# Antibody Fv substitutions against a DUF6922 domain-containing protein

The target is a bacterial DUF6922 domain-containing protein, and the sequence here may cover only one domain of it. Its site is mostly helical, with some adjoining loop residues.

Target sequence: MNQEFLRNNFGQGILWSKDIRNMDVKEDKVYIIHQVLSYGNLKQIRKLFEVYMPKEIIDVFVNYPQRIYSPAVFNFVKNFILNLKEKDLLPNKYVKTSF

Starting Fv: VH: EVQLQQSGAELVKPGASVKLSCKASGYTSDFYYMHWVKQRPGRGLEWIGRISEDGDFTKYNLKFKSKATLTVDKPSSTAYMQLSSLTSEDSAVYYCAREESPVNFAMEYWGQGTTLTVSS VL: QAVVTQESALTTSPGETVTLTCRSSTGAVTTADYANWVQEKPRHLFTGLIGGTSNRLPGVPARFSGSLIGNKAALTITGAQTEDEAIYFCALLYDNVTVFGGGTKLTVL

Here is the predicted structure of the unmutated complex.
């Protein structure tokens, strides 16, 4: 997996806070997964599952939370993309606060 | 509502190839994958593979890797499956099934099936 | 190589709650297996019911629910109806490959 793949499938609009030319699929896994889950459309999220195994995506989301989500997107990703309805995840570790 | 219309029944000889089609119509949304499934009596369902709506991502069941080739024609909203080197074991009903969203790997809408009979 | 196992047949009555199960040969079923359920009615009428373990697909009646019970995926029909007589297949995701179970024939008498 190379930088051209990341640019073509996710682009600078989703991966905007890091230089895509220096990204590595393995080294930047936590950043890539969270950015795509939070800002990607459904097609881009589905393509994420072509890059990483489902268990990798779930592991990153659960064990390496990032505070970048809206409440609606956090709920959608947790409960309907990753199917973690019964997992007690603290929203304040994921939801970006504006106050 | 998505409707999937599959091509008609096929009667072919052993060793031939066949190309089955599956055309989507009705409400169109961004579907992400078309799946293909084989059904033989008493043998349940076998997943053959899936292909993304633009053809960029294809995954095959290893059992069908050398048997099936999945393609799409995006302008016509038509997915195809070619089956090669046909034998009597390939006689079955073949379904296309559409995975839409959210990401749940579910085959939500199914075609009516295409019956393939391989007979000498 | 993964084998997905379902009950071969179950019988229930209208109004009863029935649970169909889906077991993996490789271990406990988790949400990472993305269990999904498909209904086959007579004349090869296939309809998706549940995806991602518990997500009811559009148009599917509320009496159908998906969950994990113990080490298995489960499809529960709460208040079974005569039109629910069908074959039910589960499928699990192994390394991005879908594997179907053998199907459960549900009879509603």
């Amino acid at each position: 997996m190379n930088q051209e793949f990341l640019r073509n499938n996710f682009g600078q609009g989703i991966l905007w806070s890091k230089d895509i030319r220096n990204m590595d699929v393995k080294e930047d896994k936590v950043y890539i997964i969270h950015q795509v889950l939070s800002y990607g459309n459904l097609k881009q999220i589905r393509k994420l599952f072509e890059v990483y195994m489902p268990k990798e995506i779930i592991d990153v989301f659960v064990n390496y939370p990032q505070r970048i989500y809206s409440p609606a997107v956090f709920n959608f990703v947790k409960n309907f993309i990753l199917n973690l309805k019964e997992k007690d995840l603290l929203p304040n570790k994921y939801v970006k606060t504006s106050f | 509502e998505v409707q999937l219309q599959q091509s008609g029944a096929e009667l072919v000889k052993p060793g031939a190839s066949v190309k089955l089609s599956c055309k989507a119509s009705g409400y169109t949304s961004d579907f992400y994958y078309m799946h293909w499934v084989k059904q033989r009596p008493g043998r349940g369902l076998e997943w053959i593979g899936r292909i993304s709506e633009d053809g960029d991502f294809t995954k095959y069941n290893l059992k069908f890797k050398s048997k099936a080739t999945l393609t799409v024609d995006k302008p016509s909203s038509t997915a195809y499956m070619q089956l090669s080197s046909l034998t009597s074991e390939d006689s079955a009903v073949y379904y296309c099934a559409r995975e839409e969203s959210p990401v749940n790997f579910a085959m939500e809408y199914w075609g009516q099936g295409t019956t393939l009979t391989v007979s000498s | 190589q993964a084998v997905v196992t379902q009950e071969s047949a179950l019988t229930t009555s209208p109004g009863e709650t029935v649970t169909l199960t889906c077991r993996s040969s490789t271990g406990a079923v988790t949400t990472a297996d993305y269990a999904n359920w498909v209904q086959e009615k007579p004349r090869h009428l296939f309809t998706g019911l549940i995806g991602g373990t518990s997500n009811r697909l559009p148009g599917v009646p509320a009496r159908f629910s998906g969950s994990l019970i113990g080490n298995k995926a489960a499809l529960t029909i709460t208040g079974a109806q005569t039109e629910d007589e069908a074959i039910y297949f589960c499928a699990l995701l192994y390394d991005n490959v879908t594997v179907f179970g053998g199907g459960t024939k549900l009879t509603v008498l």

Every structure and outcome described here comes from a model's prediction rather than from an experiment. Residues are numbered sequentially along each chain, not by an antibody scheme. Binder residues are marked heavy or light, and all others belong to the target.

In the starting design, the heavy chain's CDR-H1 and CDR-H2 face a charged stretch of helix bearing K43, R46, K47 and E50. CDR-H3 lies against L42, R46 and F49, while the light chain reaches F49, P54, K55 and the segment from I81 to K85. Each variant is built from and compared with the template, meaning the best design so far.

## 1. Heavy V103->I and light A32->L

This variant comes out behind the starting design in the prediction. In the template, heavy V103 in CDR-H3 rests against R46 and F49, and light A32 in CDR-L1 against K55. The larger side chains may crowd these spots, but the variant cannot be placed reliably, and neither substitution is tested alone.

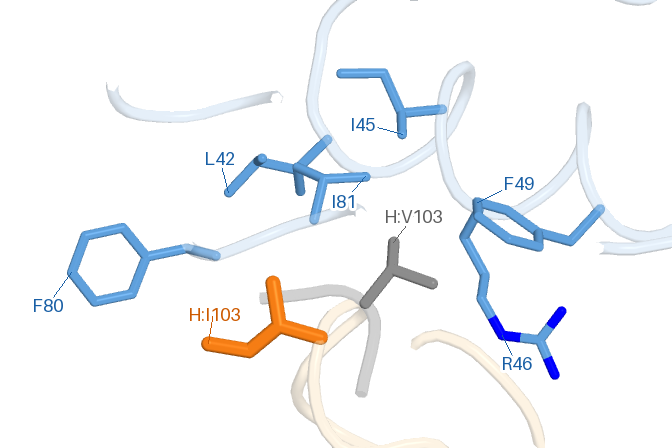
Heavy V103->I near target I45, R46, F49 and I81, with the old side chain gray, the new one orange and target residues blue. The close-ups each come from a single predicted structure, whose polar contacts are dashed; the text goes by what most predictions agree on, which may be fewer bonds.

## 2. Heavy Y33->N and heavy F57->R

The prediction puts this pair far behind the template. Heavy Y33 in CDR-H1 lies against R46 and hydrogen-bonds to E50, while heavy F57 in CDR-H2 covers K47 and E50. No dependable pose emerges for the variant. Removing both rings while adding positive charge near a lysine is a plausible cause.

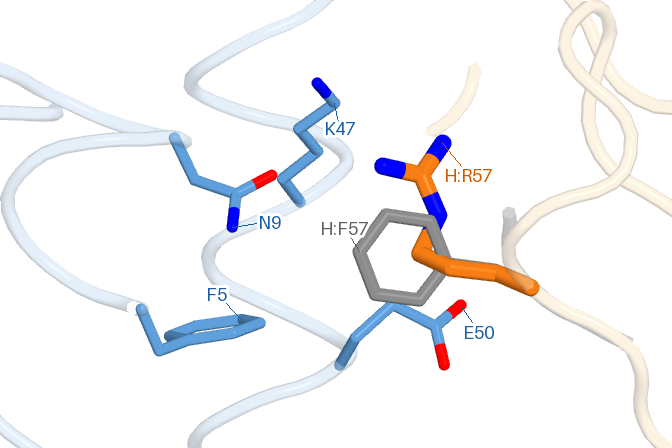
Heavy F57->R near target F5, N9, K47 and E50, with the variant overlaid on the template's pose.

## 3. Heavy E99->D and light L93->V

These substitutions also come out far behind in the prediction. Heavy E99 in CDR-H3 only grazes R46, as light L93 in CDR-L3 does P54. Each side chain shortens by a carbon, and the variant's placement becomes uncertain. Such slight contacts do not explain so large a loss.

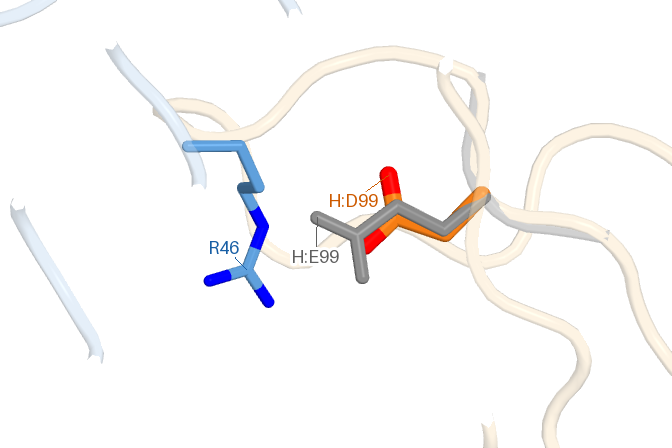
Heavy E99->D near target R46, with the variant overlaid on the template's pose.

## 4. Heavy F31->D and heavy E100->D

This variant comes out ahead in the prediction and becomes the template. Neither original residue has a lasting contact with the target. Heavy D31 in CDR-H1 now rests on K43, hydrogen-bonds to its backbone and forms a salt bridge with R46. In CDR-H3, heavy D100 and heavy S101 gain backbone hydrogen bonds to R46, and elsewhere light D95 meets M53. An added acid probably suits this basic patch, though the credit cannot be divided between the substitutions.

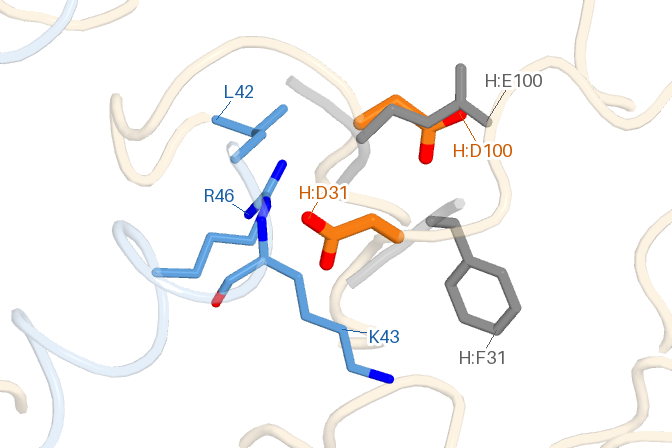
Heavy F31->D and heavy E100->D with target L42, K43 and R46.

## 5. Heavy D31->W

Tryptophan comes out about level in the prediction, so the template keeps heavy D31. The aspartate's hydrogen bond and salt bridge give way to packing against K43, R46 and K47, and heavy P102 loses touch with F76. A broad ring lying along these long side chains may make up for the lost polar contacts, which suggests that charge is not essential here.

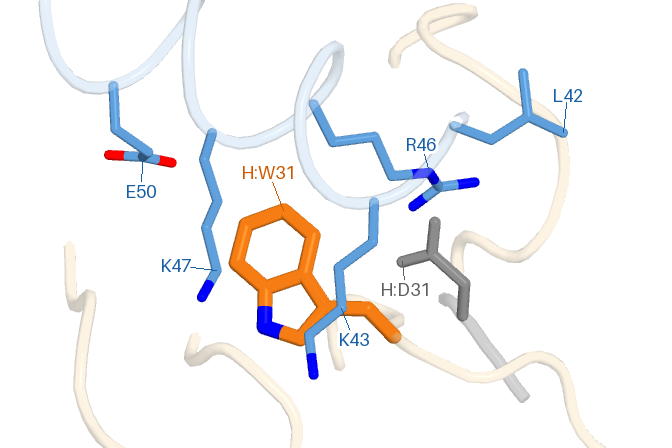
Heavy D31->W beside target K43, R46 and K47.

## 6. Heavy F105->W and light D33->G

Together these fall behind the template in the prediction. Heavy F105 in CDR-H3 sits against F49, and tryptophan keeps that contact while also reaching R46. Around it, heavy D31 and heavy D100 lose their polar bonds to the helix, and heavy R50 approaches the like-charged R46. Light position 33 has no steady contact in either form. The bulkier ring or a more flexible CDR-L1 could be responsible.

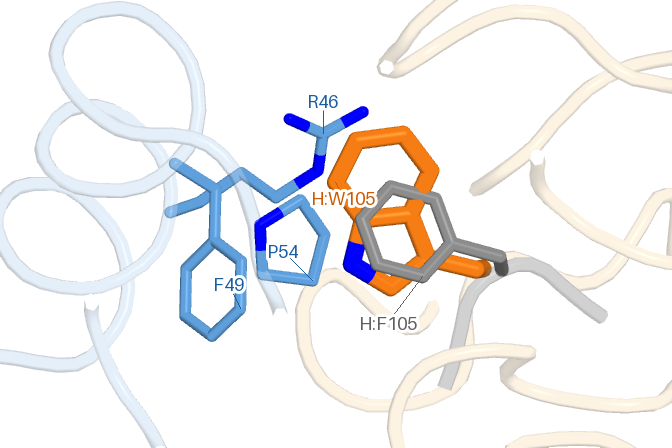
Heavy F105->W among target R46, F49 and P54.

## 7. Heavy S101->N and light L93->I

In the prediction, this variant comes out behind. Heavy N101 keeps the serine's backbone hydrogen bond to R46, while light I93 gives up the leucine's faint contact with P54. The salt bridge from heavy D54 to K43 disappears, as does the packing of heavy P102 on F76, so the cost may be indirect.

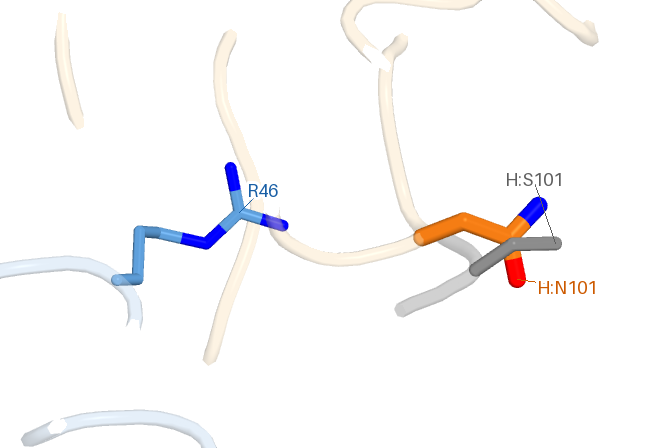
Heavy S101->N next to target R46.

## 8. Heavy D31->N and heavy R50->A

This pair lands behind the template in the prediction. Heavy N31 still touches K43 but lacks the aspartate's polar bonds, and alanine at heavy position 50 in CDR-H2 removes the salt bridge to E50. The backbone hydrogen bonds from heavy D100 and heavy S101 to R46 also go. Lost charge pairing is a reasonable explanation, although each substitution's share is unknown.

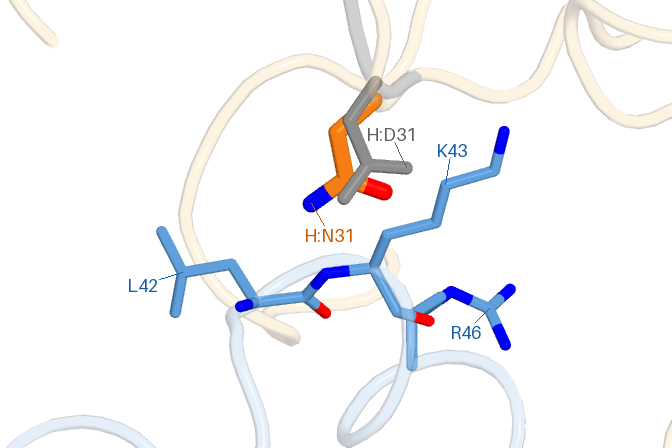
Heavy D31->N with target L42, K43 and R46.

## 9. Heavy E108->D

The shorter acid comes out ahead in the prediction and is carried forward. This CDR-H3 position has no steady target contact before or after, so it may act through the shape of the loop. Heavy F105 now reaches R46. However, heavy D31 and heavy D100 lose their polar bonds to the helix, and heavy R50 moves near R46. The contacts do not clearly explain the gain, but they suggest those bonds are dispensable.

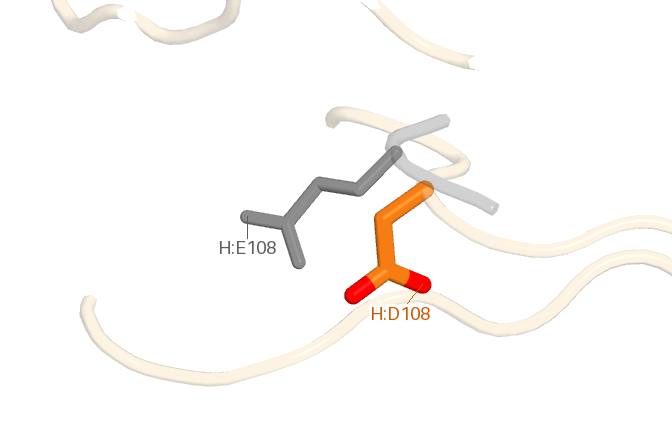
Heavy E108->D, with no target residue close enough to draw.

## 10. Heavy E99->D and heavy F105->L

The prediction leaves this variant far behind the new template. There, heavy E99 forms a salt bridge with R46, which aspartate keeps while adding a backbone hydrogen bond. Leucine at heavy position 105 loses the ring's packing on R46 and F49. That looks like the main damage, but heavy E99->D also appears in variant 3 and may contribute.

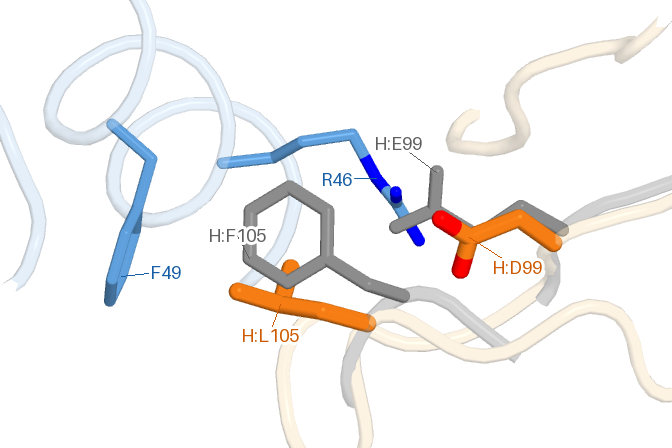
Heavy E99->D and heavy F105->L facing target R46 and F49.

## 11. Heavy S101->F and heavy F105->W

With both substitutions, the design comes out behind in the prediction. Heavy F101 trades the serine's contact with L42 for I45 and R46. Heavy W105 keeps F49, leaves R46 and hydrogen-bonds to the backbone of F80. The pose shifts, and heavy Y33 loses its hold on E50. The added bulk seems to be accommodated at the expense of existing contacts.

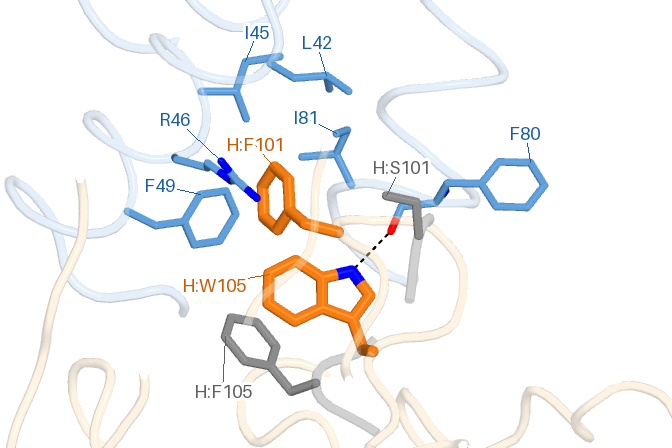
Heavy S101->F and heavy F105->W near target I45, R46, F49 and F80, with the template overlaid on the new pose.

## 12. Heavy F105->I

This single substitution comes out far behind in the prediction. The ring that lies against R46 and F49 is gone, and the variant has no trustworthy pose. Here the loss can be assigned to one position. A flat aromatic face probably fits against arginine and phenylalanine in a way that a branched aliphatic side chain cannot.

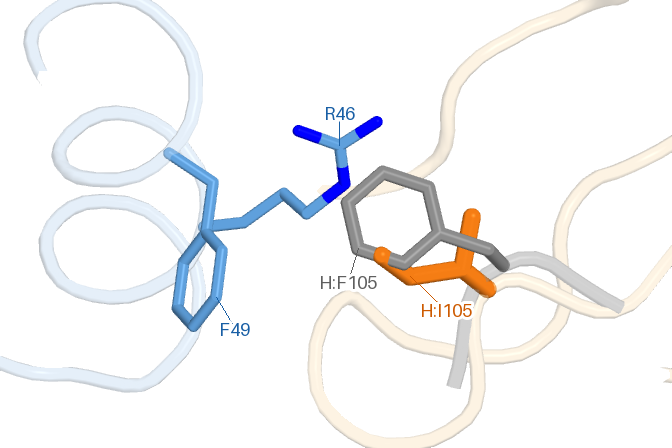
Heavy F105->I near target R46 and F49, with the variant overlaid on the template's pose.

## 13. Heavy S29->F and heavy D31->S

These CDR-H1 substitutions come out ahead in the prediction, and both enter the template. Heavy S31 rests on K43 as the aspartate does, and heavy position 29 has no lasting target contact in either form. Elsewhere, heavy D56 gains a salt bridge with K47 and heavy P102 meets I81, while heavy Y33 loses its hydrogen bond to E50. Phenylalanine commonly anchors CDR-H1 from this position in antibodies, so better loop support is a possible but unproven reason.

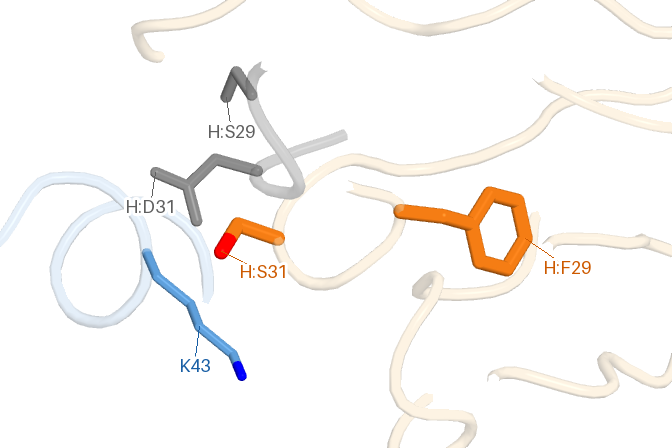
Heavy S29->F and heavy D31->S with target K43.

## 14. Heavy S101->R and light S54->N

This variant ends up far behind in the prediction and adopts a different pose. Heavy S101 only brushes L42, whereas the arginine hydrogen-bonds to the backbone of E50. In CDR-L2, the hydrogen bond from light S54 to K85 gives way to a marginal contact with M1. A long, positive side chain may be poorly tolerated near K43 and R46, though the light substitution could matter too.

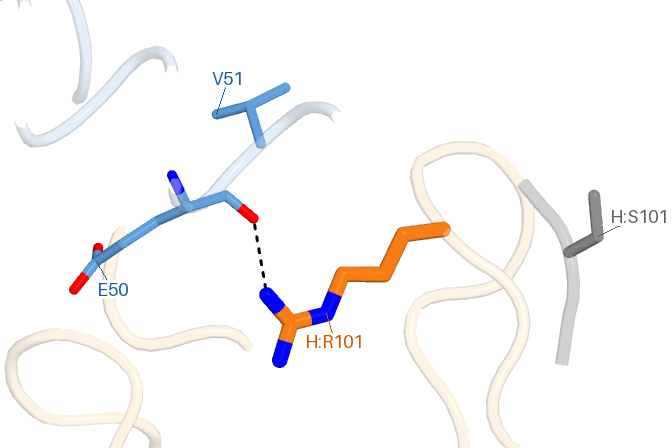
Heavy S101->R near target E50 and V51, with the template overlaid on the new pose.

## 15. Heavy D54->E and heavy F57->L

The pair comes out roughly even with the template in the prediction and is not kept. Heavy D54 pairs with K43 and K47, while glutamate pairs only with K43 and also lies against it. Leucine at heavy position 57 loses N9 but retains F5, K47 and E50. Preserving an acid and a hydrophobic side chain appears sufficient in this part of CDR-H2.

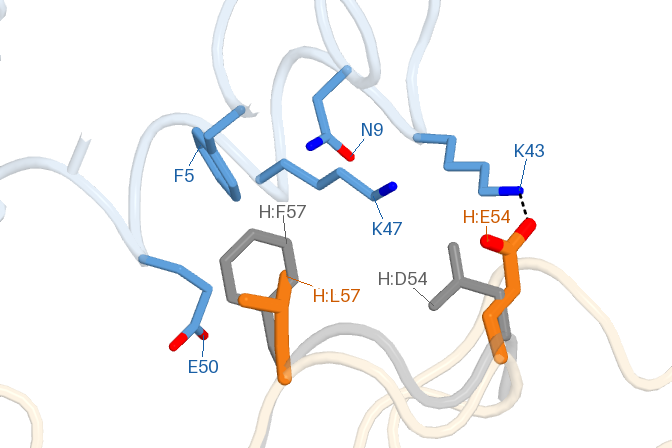
Heavy D54->E and heavy F57->L with target F5, N9, K43, K47 and E50.

## 16. Light T31->S

The prediction shows about a tie, and the template stands. Both threonine and serine at this CDR-L1 position rest against N83, so the threonine's methyl group seems to add little.

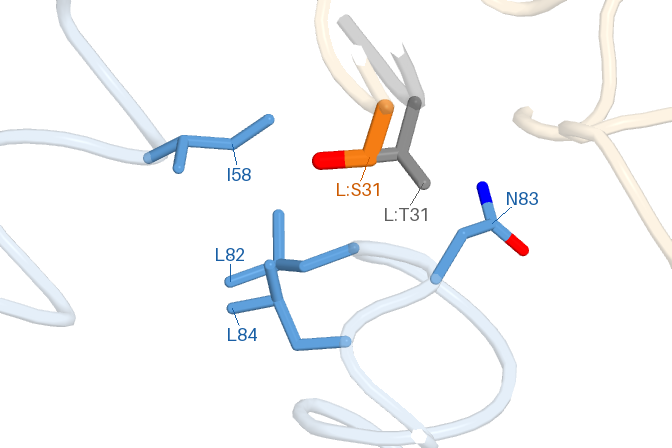
Light T31->S beside target I58, L82, N83 and L84.

## The resulting design

Variant 13 is the best design overall and comes out far ahead of the start in the prediction, with a confidently modelled interface. Relative to the start, it carries heavy S29->F, heavy F31->S, heavy E100->D and heavy E108->D.

Final Fv: VH: EVQLQQSGAELVKPGASVKLSCKASGYTFDSYYMHWVKQRPGRGLEWIGRISEDGDFTKYNLKFKSKATLTVDKPSSTAYMQLSSLTSEDSAVYYCAREDSPVNFAMDYWGQGTTLTVSS VL: QAVVTQESALTTSPGETVTLTCRSSTGAVTTADYANWVQEKPRHLFTGLIGGTSNRLPGVPARFSGSLIGNKAALTITGAQTEDEAIYFCALLYDNVTVFGGGTKLTVL

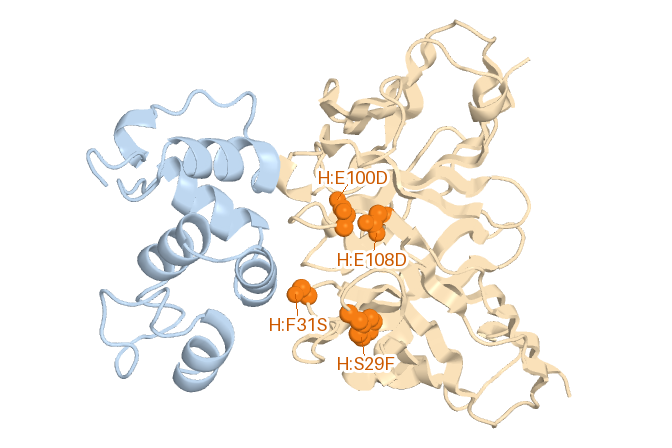
The whole final complex, with the target pale blue, the binder pale orange and side chains that differ from the start as orange spheres.

## What this target wants from a binder

The predictions favor a hydrophobic center around F49 and I81, supplied by heavy P102, heavy V103, heavy F105 and light Y34. The evidence is clearest for phenylalanine at heavy position 105. Isoleucine alone falls far behind, and every paired variant containing leucine or tryptophan there also loses ground.

Along the charged helix, the favored design offers complementary charges: heavy E99 for R46, heavy D54 for K43 and K47, heavy D56 for K47, and heavy R50 for E50. Heavy Y33 and a hydrophobic residue at heavy position 57 add packing. At the other edge, the small polar side chains of light S54 and light N55 hydrogen-bond to the loop holding N83 and K85. These roles rest on modelled contacts and, in some cases, paired substitutions.

Heavy position 31 tolerates varied side chains, and positions without direct contacts deserve attention, as heavy E108->D shows. The predictions argue against replacing heavy F105. On the weaker evidence of paired changes, they also disfavor enlarging heavy S101, shortening heavy E99, removing the charge of heavy R50, and exchanging the rings of heavy Y33 and heavy F57 for polar side chains.